A tryptophan, flanked by a methionine and a phenylalanine, marks this site on a DM2 domain-containing protein from Marchantiales. The binder is a helical miniprotein of 72 residues. Every structure and binding effect here is computed, and none is measured.

Target: MVLPAVKAAAAAAAKAAKKAAPKVPKAPGAVGSHGLTKAFTVSPALKKFVGTAEISRTETMKKLWAYIKDKNLQDPMAKREIVCDETLKQLFPEKERINFLEIPRLLSAHFPKKGQS

Starting binder: SQEIMDEIEDEFVDNAVLAKKMGISRSEGVREIVSYLKRNYKSSYVELFLKQFEEDPSEEMLEFKREYLLPQ

The binder's first helix lies across target M61, W65, F100 and P104, and its second passes target R80, L101 and R105. Each design is compared with the reference, the best so far, which is initially the starting binder.

What does E32K do in the binder's second helix?

Prediction: Affinity is lower, and the model cannot place the binder reliably. E32 forms a salt bridge with target R80, so lysine probably turns attraction into repulsion. The reference stands.

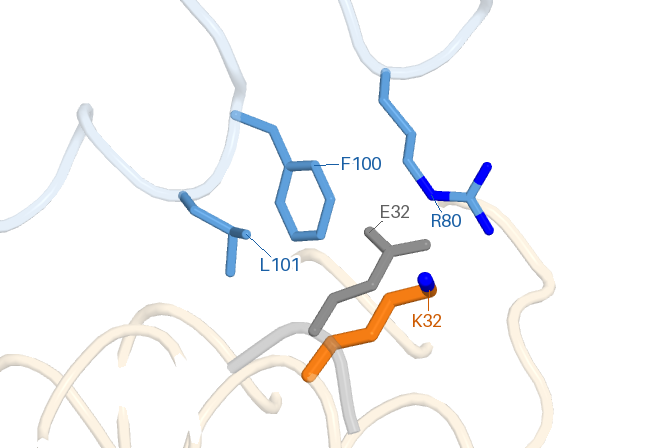
E32K near target R80, F100 and L101, with the old side chain gray, the new one orange and target residues blue. Throughout, dashed lines are the polar contacts of just the one model drawn; the text follows the consensus of the predictions, so the two can differ.

How does I24V fare, in the loop after the first helix?

Prediction: A large loss, with no dependable binding mode. I24 rests against target R80 and F100, and valine, one carbon shorter, may fail to reach them. Isoleucine stays.

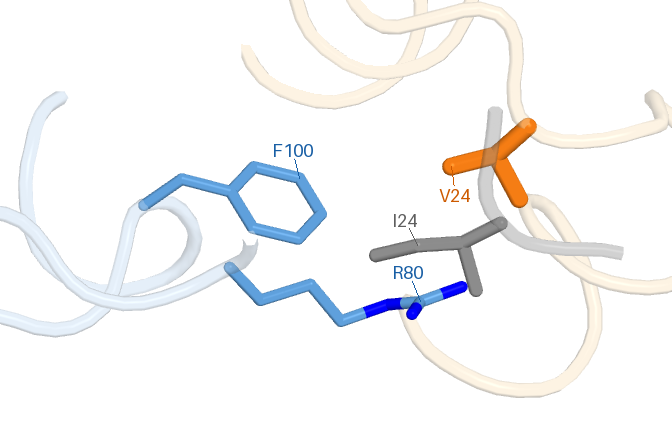
I24V beside target R80 and F100.

What happens with Y36L and Q52R together?

Prediction: Affinity is much lower, and the complex is uncertain. Binder Y36 touches target L101 and hydrogen-bonds to R105, which leucine cannot do, while Q52 in the third helix has no regular partner. This design cannot apportion the loss, and neither replacement is kept.

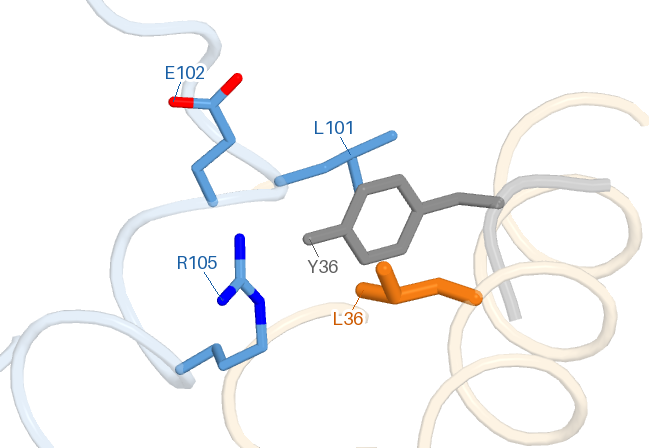
Y36L with target L101, E102 and R105.

And Y36L alone?

Prediction: A loss, though smaller than the pair's, again without a trustworthy pose. Leucine is hydrophobic but lacks the ring and hydroxyl that seem to let tyrosine span target L101 and R105. Y36 remains.

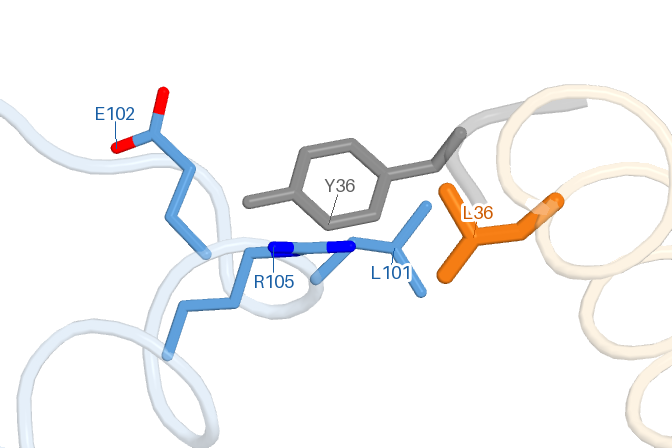
Y36L near target L101, E102 and R105.

What comes of L18I, in the first helix?

Prediction: Affinity falls. Like leucine, isoleucine meets target M61, F100 and I103, and it adds W65. But the binder shifts, and its N15 loses a hydrogen bond to the backbone of target L101. Branching nearer the backbone may fit this patch less well, so the reference keeps leucine.

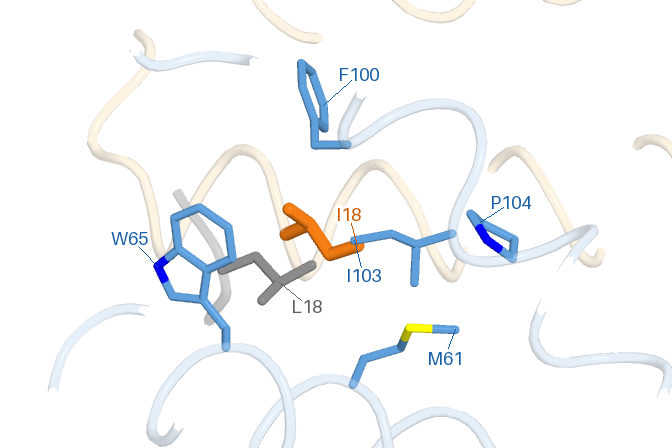
L18I among target M61, W65, F100, I103 and P104.

How do I33M and S58Y fare as a pair?

Prediction: A large loss, and no convincing complex emerges. Binder I33, in the second helix, contacts target L101, while loop residue S58 only grazes target V31 and G32. A flexible methionine or a bulky tyrosine could disturb the fit, but their effects cannot be separated. Both are dropped.

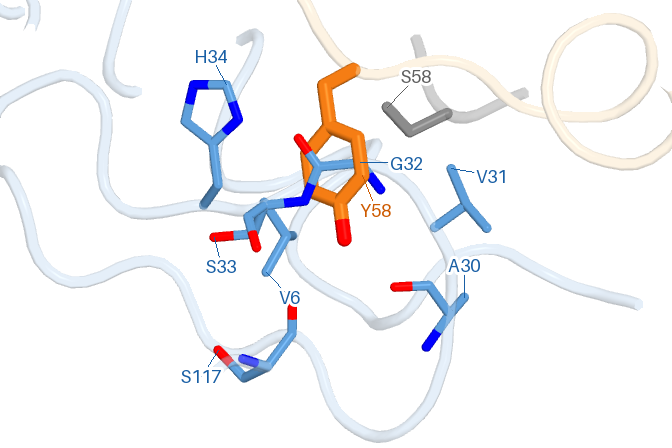
S58Y near target V31, G32, S33 and H34, with the variant laid onto the earlier design's pose.

What does E54L do in the third helix?

Prediction: Affinity is much higher, and this design becomes the reference. E54 has no lasting target contact, whereas leucine meets A9 in the target's alanine-rich N-terminal stretch, a surface plausibly better suited to a nonpolar side chain. The pose also shifts: binder E9 reaches target H34, binder V17 reaches T58, and binder E11 forms a salt bridge with R105. The gain may owe something to all of these.

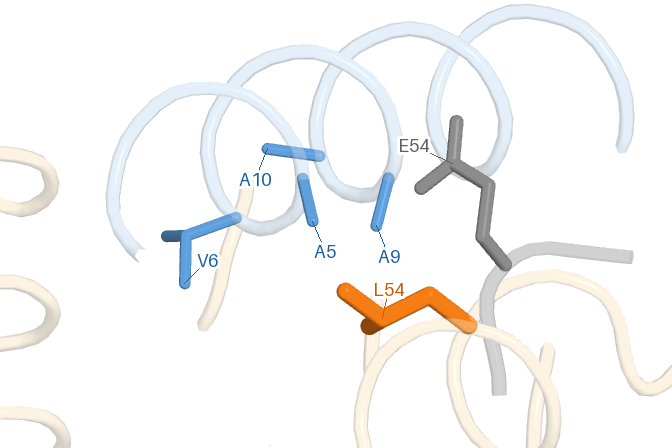
E54L with target A5, V6, A9 and A10, the old binder laid onto the new pose.

What about E60Y, in the fourth helix?

Prediction: A loss. Binder E60 touches target G32 and L36 and hydrogen-bonds to the backbone of S33, L36 and T37. Tyrosine trades all this for contact with target H34, and binder D14 and V17 lose packing against target R57 and T58. A carboxylate seems the better match for this loop's backbone, and E60 is retained.

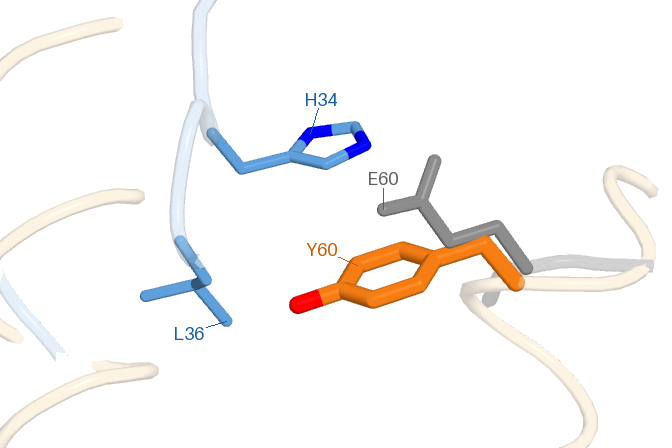
E60Y beside target H34 and L36, the old binder laid onto the new pose.

What follows from E7L, early in the first helix?

Prediction: Affinity drops sharply, and the binder's placement becomes unclear. E7 has no persistent target contact, so contacts do not explain this. Its charge might matter near so basic a target. The reference is unchanged.

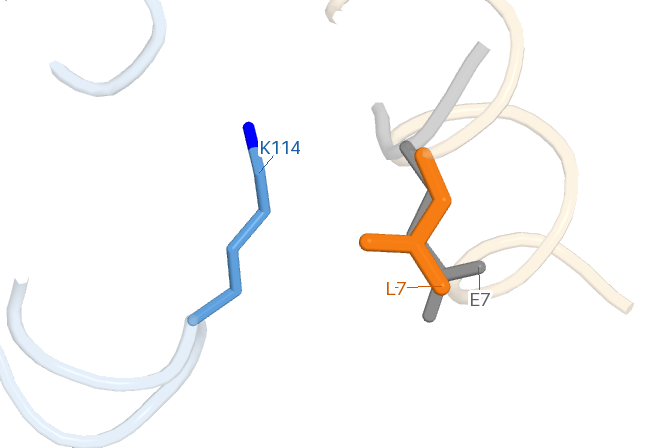
E7L with target K114.

How does P57D fare, in the loop before the fourth helix?

Prediction: A gain, giving a new reference. Proline makes no sustained contact, but aspartate forms salt bridges with target K15 and K19, a likely source of the improvement. Binder R26, V30 and R31 also pick up contacts along the target's N-terminal stretch, while binder V17 and M22 lose theirs with T58 and R80.

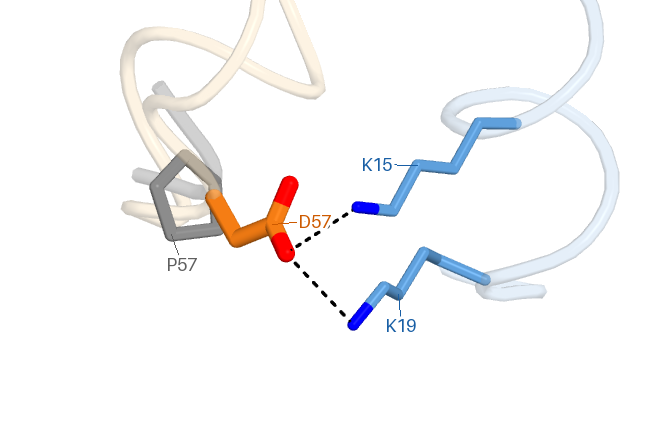
P57D with target K15 and K19.

What does I33V do in the second helix?

Prediction: Affinity is much lower. Both side chains only brush target L101, and contacts elsewhere are both gained and lost, including the loss of binder R26 against target A10. These changes do not account for the size of the drop; isoleucine may support the binder's own core. It is kept.

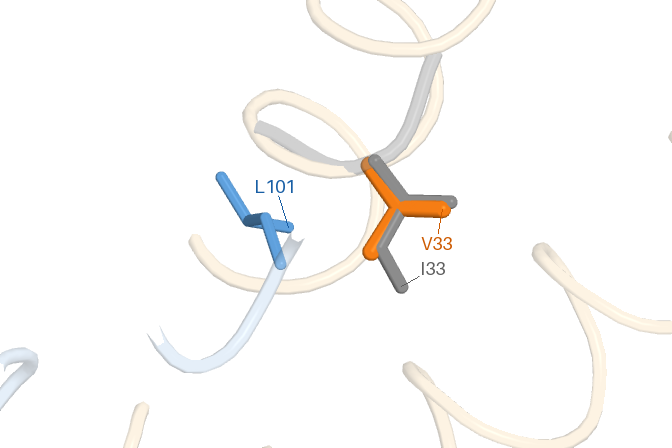
I33V beside target L101.

What happens when L18Y is combined with E28K?

Prediction: A large loss, with the binding mode left unresolved. Tyrosine may crowd the place binder L18 fills against target M61, F100 and I103. Lysine removes the salt bridge from binder E28, in the second helix, to target R80. Either could be responsible, and the reference takes neither.

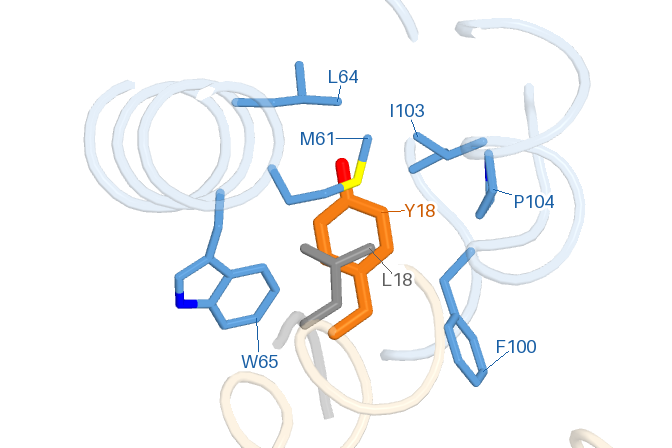
L18Y among target M61, L64, W65, F100, I103 and P104.

What comes of K21E, late in the first helix?

Prediction: Affinity is about the same. Both residues lie against target W65 and hydrogen-bond to it through their backbone, which may be why the charge reversal is tolerated. Glutamate adds contact with target K62, and binder V17, L18 and I33 gain packing, without a net benefit. K21 stays.

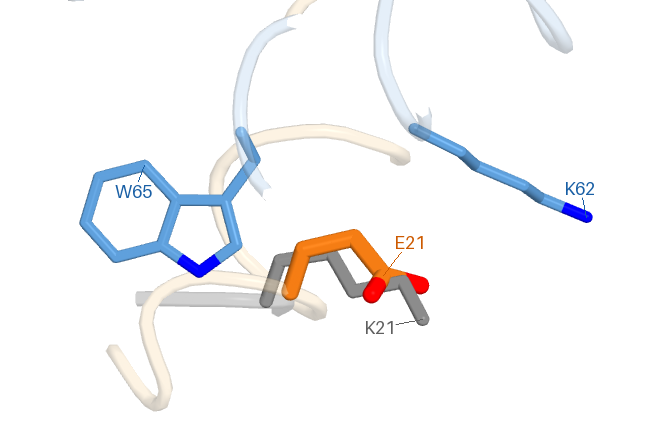
K21E with target K62 and W65.

And Q52R by itself?

Prediction: No real change. Neither side chain engages the target consistently. The replacement looks harmless in this reference, though that does not settle its part in the earlier pairing with Y36L. It is not carried forward.

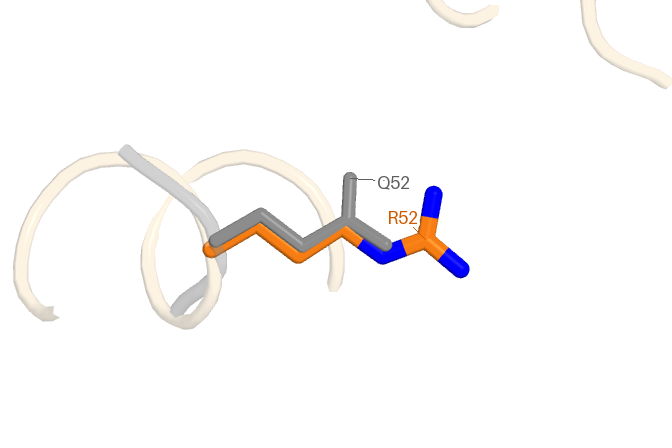
Q52R, with no target residue close enough to be drawn.

How do V34T and L69V fare together?

Prediction: Affinity is higher, and both enter the reference. Binder V34, in the second helix, touches target A5, and L69, in the fourth, skims A13; neither new residue holds a target contact. The binder shifts, bringing its V17 against target T58 and its L18 against W65, while its E9, R26 and V30 lose contacts with H34, A10 and V6. Better seating of the first helix may explain the gain, but neither replacement can be credited alone.

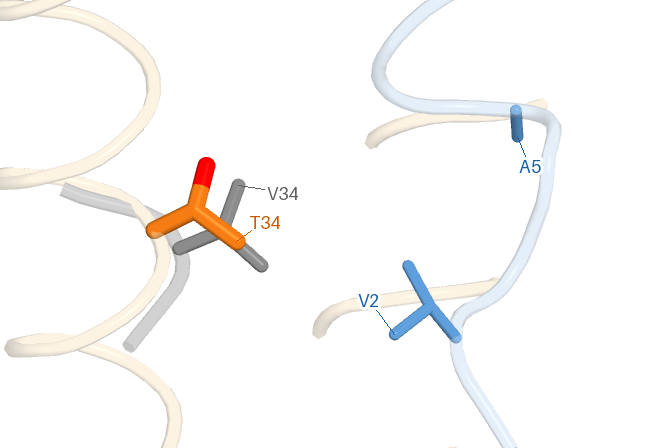
V34T near target V2 and A5.

What do E32D and K65E do together?

Prediction: A large loss. The shorter aspartate keeps the salt bridge to target R80, and binder position 65, in the fourth helix, has no stable contact before or after. The pose moves, with binder E9 regaining target H34 and binder L18 leaving target W65. That lost packing may matter, but the responsible replacement is unknown. Both are discarded.

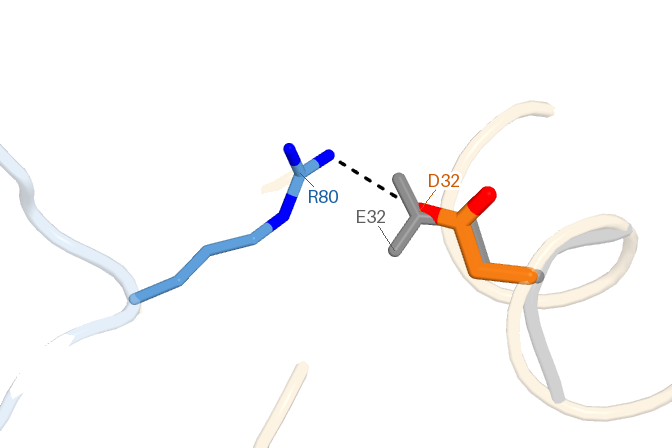
E32D with target R80, the old binder laid onto the new pose.

The best design overall carries V34T, E54L, P57D and L69V. Its predicted affinity is much higher than the starting binder's, and its interface is modelled with confidence.

Final binder: SQEIMDEIEDEFVDNAVLAKKMGISRSEGVREITSYLKRNYKSSYVELFLKQFLEDDSEEMLEFKREYVLPQ

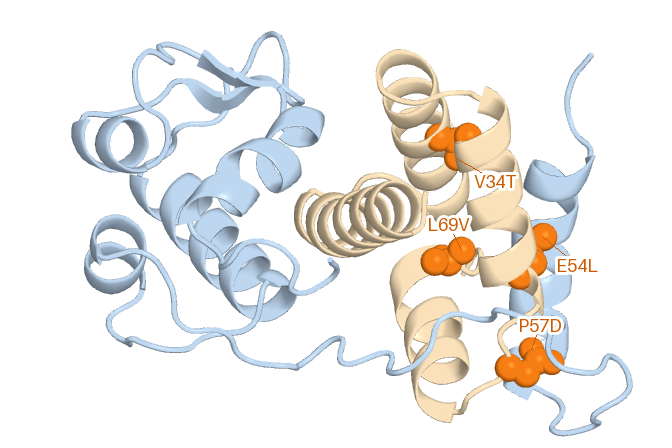
The final complex, with the target pale blue, the binder pale orange and side chains that differ from the start as orange spheres.

What does this target want from a binder?

The predictions favor a hydrophobic center: binder L18, M22 and I24 over target M61, W65 and F100, with I33 and Y36 against target L101. Shape appears to matter, since even L18I, I24V, I33V and Y36L bring predicted losses. Binder position 21 accepts lysine or glutamate against W65.

Around that center, the models favor acids facing basic residues: binder D14 with target R57, D10 with K114, and E32 with R80. Binder N15 and E60 hydrogen-bond to the target backbone at L101 and L36, and binder V13, M61 and F64 also cover L36. Leucine at binder position 54 and aspartate at 57 are favored too, although their contacts with the target's N-terminal stretch are not among those of the final interface.

The predictions argue against a positive charge at binder position 32, tyrosine in place of E60, and trimming the hydrophobic center. They also caution against assuming that a residue without target contacts, such as E7, is free to change.